# An antibody Fv against an Asp23/Gls24 family protein

The surface covered by the antibody was largely helical, with a short stretch of strand at its edge. It combined exposed hydrophobic side chains with polar groups and several acidic residues. It belonged to an Asp23/Gls24 family envelope stress response protein from Bacillota.

Target sequence: MAKEFIQLPSRDSLGTINLNRSVFSTIATNVIDETENVQLFEGSKPFKGGVQTRIEDNQLWLTVPVRIQYNTNVTDICASLQNQIFESISYMTDYKPESIEIEVVGFLF

Starting Fv: VH: QVQLQESGPGLVKPSETLSLTCTVSGFSVSRGLWHWVRQAPGKGLEWLGVILDPENTVYNTPFTSRLTISVDTSKNQFSLKLSSVTAADTAVYYCARQKKRALDHWGQGTLVTVSS VL: EIVLTQSPDFQSVTPKEKVTITCRASQSIGDKLHWYQQKPDQSPKLLIKHASTLLSGIPSRFSGSGSGTDFTLTINSLEAEDAATYYCQQAETLPETFGQGTKLEIK

All structures and all effects on binding were predicted by computer rather than measured. Antibody residues are marked HC (heavy chain) or LC (light chain) and numbered sequentially along each chain. Each mutant was made from the best design so far, called the baseline, and compared with it.

In the starting complex, HC Val50, HC Leu52 and LC Leu94 lay against target Met92, while HC Arg101 and the CDR-L3 loop gathered around target Tyr91. CDR-H2 made hydrogen bonds to target Asn18, Asn20 and Ser22, and HC Arg31 paired with target Asp33 and Glu42.

## 1. HC p.Ala102Tyr

HC Ala102, in CDR-H3, had no persistent contact with the target. The mutant carrying tyrosine there was predicted to bind better and became the baseline.

The tyrosine made no persistent contact in this model either, but the interface shifted elsewhere. HC Arg97 gained a salt bridge with target Glu34, HC Leu33 reached target Ile27, and HC Asp53 formed a hydrogen bond to target Asn20. Hydrogen bonds were lost between the HC Lys100 backbone and target Glu34, and between HC Arg101 and the backbone of target Glu87. The benefit may have been indirect, with the large ring altering how the loop sat.

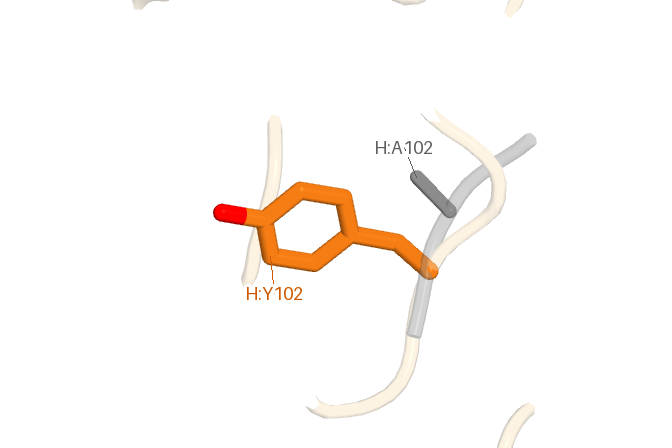
HC p.Ala102Tyr, with the old side chain in gray and the new one in orange; target residues, blue in close-ups, were too distant to be drawn here. Throughout, dashed lines are the polar contacts of just the one model drawn; a bond that most other predictions lack is treated as absent in the text.

## 2. HC p.Leu33Phe

HC Leu33, in CDR-H1, rested against target Thr26, Ile27 and Asn30. With phenylalanine in its place, the modelled interaction got much weaker.

The ring kept target Thr26 and Ile27 and reached Val23 and Met92, but left Asn30. Although HC Tyr102 gained a hydrogen bond to target Glu34, HC Val50 lost target Met92, and HC Arg31 lost its salt bridges to target Asp33 and Glu42. The bulkier side chain probably made its new contacts by displacing its neighbours.

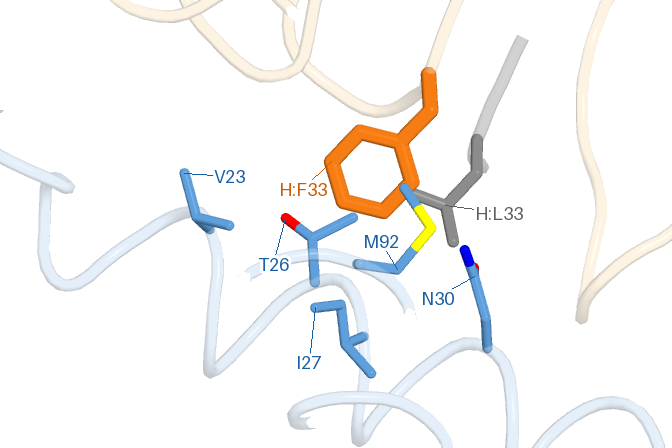
HC p.Leu33Phe with target Val23, Thr26, Ile27, Asn30 and Met92.

## 3. HC p.Lys100Arg

In CDR-H3, HC Lys100 lay against target Glu34 and hydrogen-bonded to target Gln84, while its backbone bonded to target Asn30. The arginine mutant, which kept the positive charge, underperformed the baseline in silico.

Arginine retained the bonds to target Asn30 and Gln84 and added others to Thr35 and the Glu34 backbone, although it no longer packed against Glu34. The added bonds may not have repaid the cost of ordering and desolvating a large charged side chain.

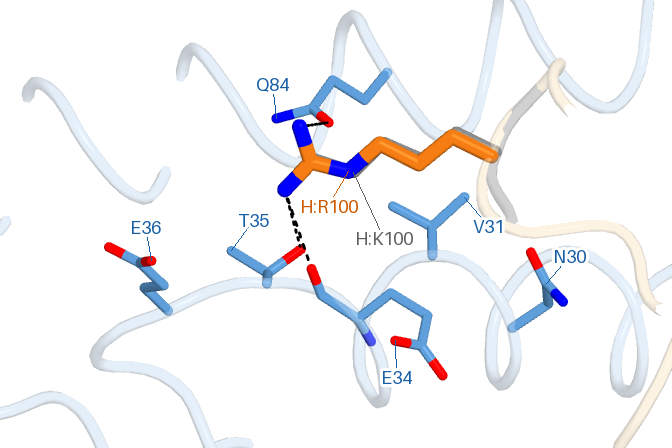
HC p.Lys100Arg with target Asn30, Val31, Glu34, Thr35, Glu36 and Gln84.

## 4. HC p.Lys100Gly

Changing HC Lys100 to glycine removed the side chain that touched target Glu34 and Gln84. This change was expected to enhance affinity, and it was carried forward with HC Tyr102 as the new baseline.

Glycine kept only the backbone hydrogen bond to target Asn30. Elsewhere, HC Arg31 came to rest on target Thr29, and HC Asn56 lost a hydrogen bond to target Asn20. The useful part of this position seemed to be its main chain, which glycine may have allowed to settle against the helix with less strain or crowding.

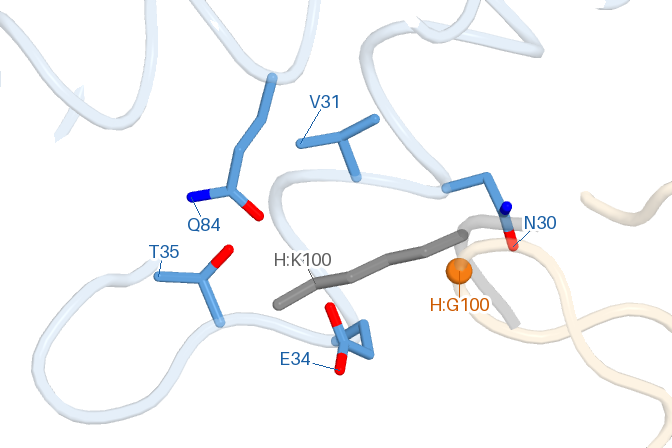
HC p.Lys100Gly with target Asn30, Val31, Glu34, Thr35 and Gln84.

## 5. HC p.Arg31His

HC Arg31, in CDR-H1, touched target Thr29 and formed salt bridges with target Asp33 and Glu42. Histidine at this position was predicted to be very harmful.

The mutant could not be placed on the target reliably, so its contacts were unknown. Histidine is shorter than arginine and mostly uncharged at neutral pH, and it probably could not supply the reach or charge suited to this acidic patch.

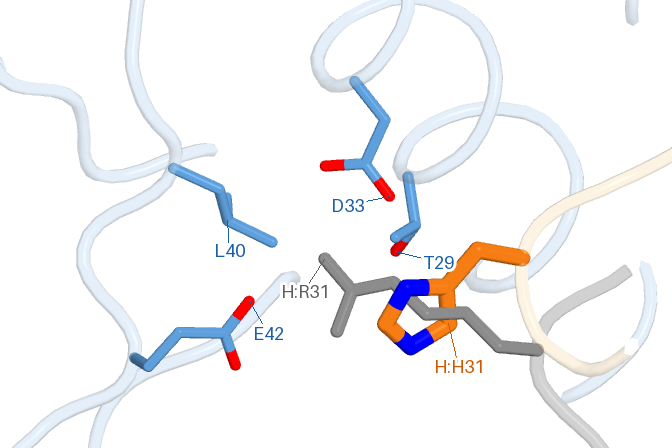
HC p.Arg31His with target Thr29, Asp33, Leu40 and Glu42.

## 6. HC p.Glu55Gln

HC Glu55, in CDR-H2, made a hydrogen bond to target Asn20. Exchanging it for glutamine, its neutral counterpart, was predicted to be harmless but brought no gain, and the baseline kept glutamate.

Glutamine only grazed target Asn20. The original bond apparently contributed little, as often happens when water can satisfy the same polar groups.

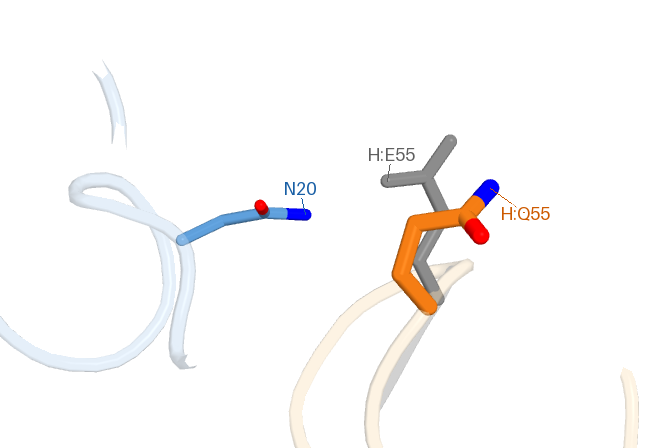
HC p.Glu55Gln with target Asn20.

## 7. LC p.Glu92Arg

LC Glu92, in CDR-L3, made only glancing contact with target Tyr91. Reversing its charge with arginine left the modelled interaction about as strong as before, and the change was not retained.

Arginine was just as marginal a neighbour of target Tyr91. Tolerance of either charge suggested that this side chain lay outside the working part of the interface.

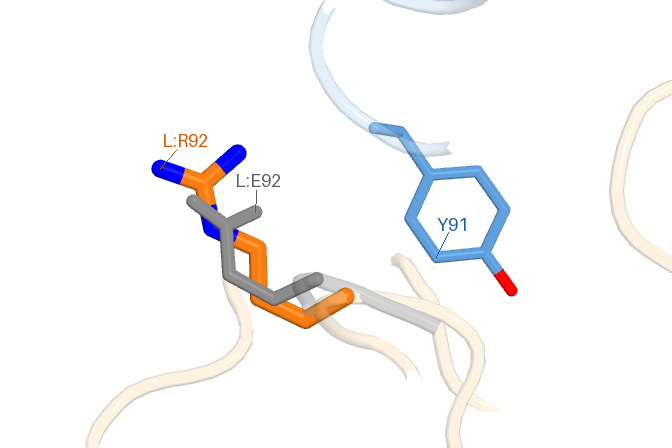
LC p.Glu92Arg with target Tyr91.

## 8. LC p.Leu94Phe

LC Leu94, also in CDR-L3, sat against target Tyr91 and Met92. The phenylalanine mutant was predicted to bind far worse.

No dependable arrangement of the complex emerged, so contacts could not explain the result. One possibility was that leucine fitted this hydrophobic spot closely, leaving no room for a larger, rigid ring.

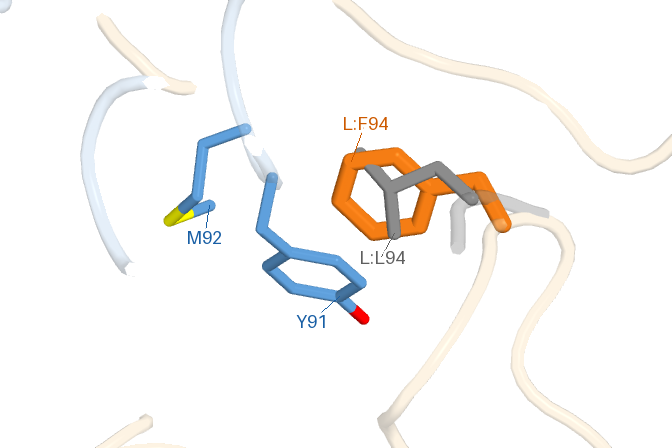
LC p.Leu94Phe with target Tyr91 and Met92.

## 9. HC p.Gly100Leu

HC Gly100 met the target through its backbone hydrogen bond to Asn30. Introducing leucine was expected to reduce affinity, so glycine stayed.

Leucine made a hydrophobic contact with target Val31, but the backbone bond disappeared and HC Leu33 lost touch with target Thr26. Lysine, arginine and leucine had all fared worse than glycine, which suggested that bulk here, charged or not, hindered the approach of the loop.

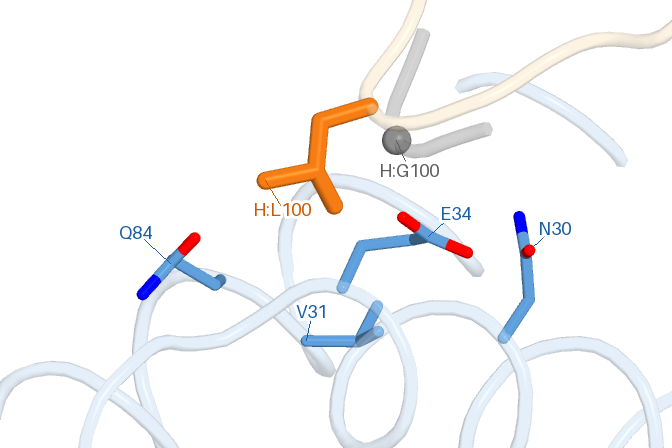
HC p.Gly100Leu with target Asn30, Val31, Glu34 and Gln84.

## 10. HC p.Glu55Ser

HC Glu55, a hydrogen-bond partner of target Asn20, was shortened to serine. The mutant performed on a par with the baseline in silico and did not replace it.

Like glutamine, serine scarcely reached target Asn20. Neither charge nor length seemed to matter much here, perhaps because HC Asp53 and HC Asn56 also engaged that residue.

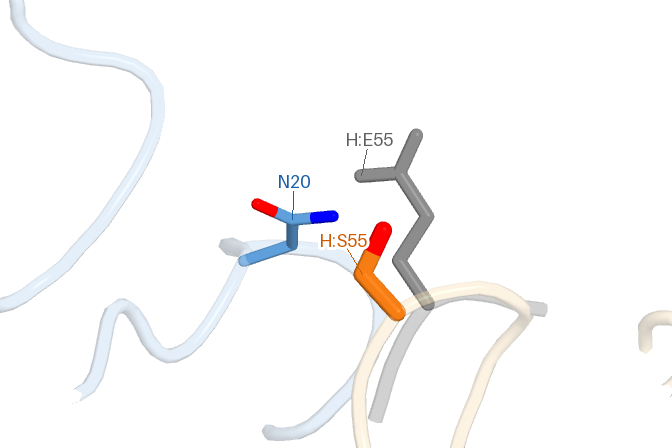
HC p.Glu55Ser with target Asn20.

## 11. HC p.Gln98Leu

HC Gln98, in CDR-H3, lay against target Met92. When it was changed to the hydrophobic leucine, the modelled interaction became much weaker.

Leucine still touched target Met92 and added a backbone hydrogen bond to target Asn30, so the contacts did not account for the loss. The glutamine amide may have had a role within the antibody, such as supporting the shape of CDR-H3.

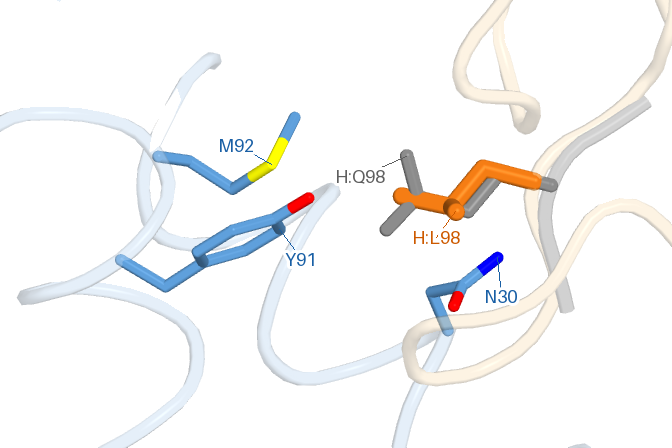
HC p.Gln98Leu with target Asn30, Tyr91 and Met92.

## 12. LC p.Ala91Ser

LC Ala91, in CDR-L3, was in contact with target Tyr91. With serine, which added a hydroxyl group, the Fv was predicted to bind about equally well, and the baseline was unchanged.

Serine preserved the contact, and HC Asn56 regained a hydrogen bond to target Asn20. The position appeared to accept a small side chain whether or not it was polar.

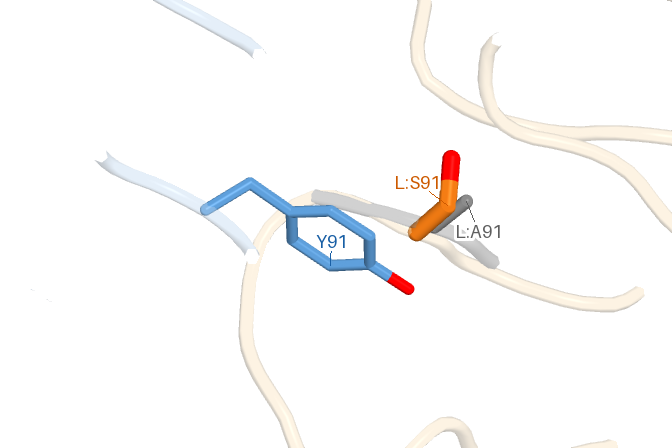
LC p.Ala91Ser with target Tyr91.

## 13. HC p.Gln98Ser

This change put a short polar side chain in place of HC Gln98, the neighbour of target Met92. The mutant underperformed in silico by a wide margin.

Its position on the target was too uncertain for contacts to be assigned. Polarity alone was apparently insufficient, possibly because serine could neither fill the space of glutamine nor reach its partners.

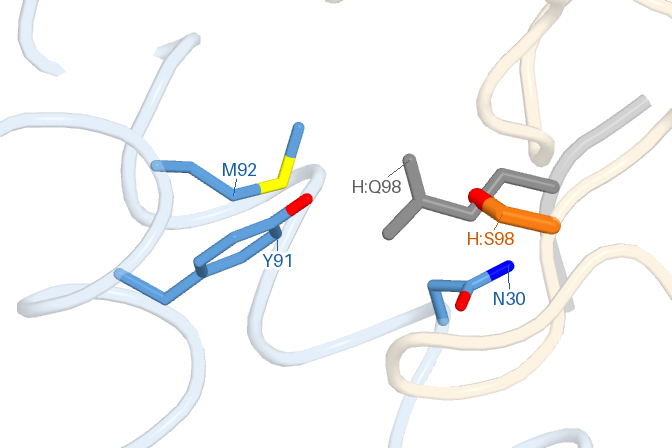
HC p.Gln98Ser with target Asn30, Tyr91 and Met92.

## 14. HC p.Gln98Ile

Isoleucine, which branches close to the backbone, replaced HC Gln98 beside target Met92. The change was expected to reduce affinity sharply.

Like leucine, it touched target Met92 and bonded through its backbone to target Asn30. Nearby, HC Leu33 exchanged its contact with target Asn30 for one with Met92, and HC Val50 lost target Met92. Losing the amide and adding a branch may have disturbed the packing around the methionine.

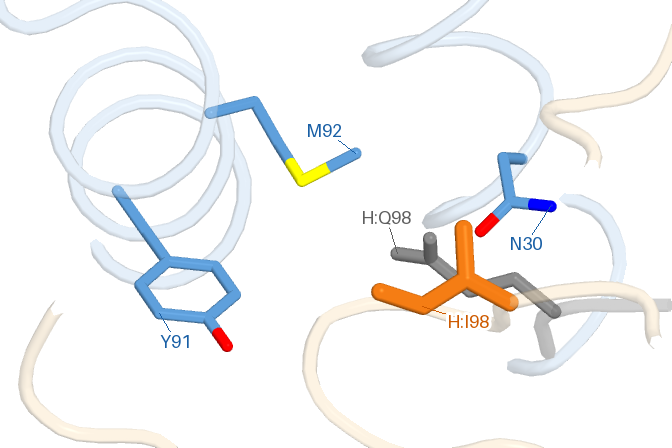
HC p.Gln98Ile with target Asn30, Tyr91 and Met92.

## 15. HC p.Gln98Asp

Aspartate brought a shorter, negatively charged side chain to the site where HC Gln98 met target Met92. This mutant was predicted to bind much worse.

The model gave no trustworthy binding geometry. A carboxylate would probably be costly to bury beside methionine. Together with leucine, serine and isoleucine, the result suggested a need for both the length and the neutral amide of glutamine.

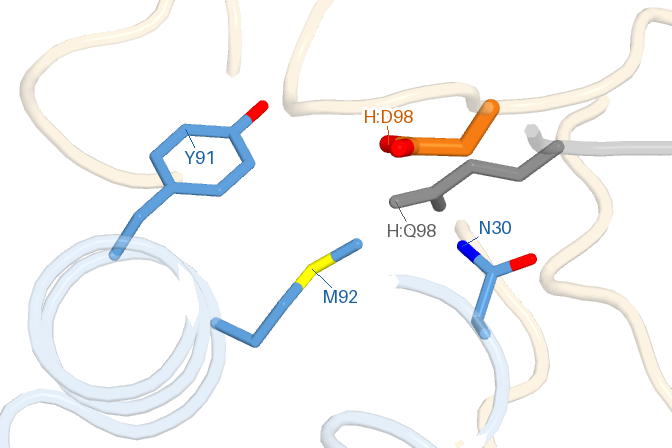
HC p.Gln98Asp with target Asn30, Tyr91 and Met92.

## 16. HC p.Tyr102Ala

In the baseline containing HC Gly100, HC Tyr102 leaned on target Glu34 and hydrogen-bonded to it. Restoring the original alanine was predicted to be harmful, and tyrosine remained.

Alanine made no lasting contact with the target. Tyrosine was thus favored with either lysine or glycine at HC position 100. It may have supported the loop in both settings, with direct contact to target Glu34 also contributing in this one.

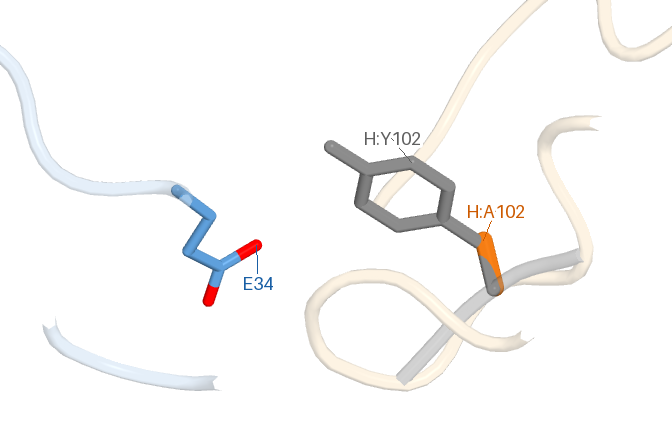
HC p.Tyr102Ala with target Glu34.

## The resulting design

The best design overall was mutant 4, HC p.Lys100Gly/p.Ala102Tyr. It was predicted to bind far better than the starting Fv, although its interface was modelled with only moderate confidence.

Final Fv: VH: QVQLQESGPGLVKPSETLSLTCTVSGFSVSRGLWHWVRQAPGKGLEWLGVILDPENTVYNTPFTSRLTISVDTSKNQFSLKLSSVTAADTAVYYCARQKGRYLDHWGQGTLVTVSS VL: EIVLTQSPDFQSVTPKEKVTITCRASQSIGDKLHWYQQKPDQSPKLLIKHASTLLSGIPSRFSGSGSGTDFTLTINSLEAEDAATYYCQQAETLPETFGQGTKLEIK

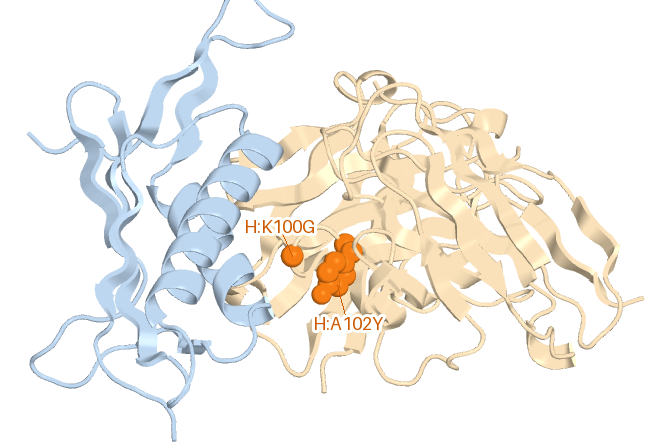
The whole final complex, with the target in pale blue, the antibody in pale orange and the changes HC p.Lys100Gly/p.Ala102Tyr as orange spheres.

## What the target wanted from a binder

Along the target stretch from Thr26 to Glu34, the predictions favored leucine at HC 33 for packing, glycine at HC 100 with its backbone bond to target Asn30, and tyrosine at HC 102 beside target Glu34. The acidic residues were met by long, positive side chains: HC Arg31 paired with target Asp33 and Glu42, and LC Lys49, a framework residue that was never varied, paired with target Glu34.

Around target Tyr91 and Met92, the predictions favored glutamine at HC 98 and the aliphatic leucine at LC 94, and accepted alanine or serine at LC 91. HC Val50, HC Arg101 and LC Glu96 completed this patch but were untested, as were HC Leu52, Asp53 and Asn56 around target Val23. HC 55 and LC 92 tolerated the changes tried without a predicted gain.

The predictions argued against phenylalanine in place of leucine at HC 33 or LC 94, histidine at HC 31, bulky side chains at HC 100, alanine at HC 102, and every tested replacement of HC Gln98. On this surface they appeared to favor side chains that preserved the fit of the loops over those that merely added contacts.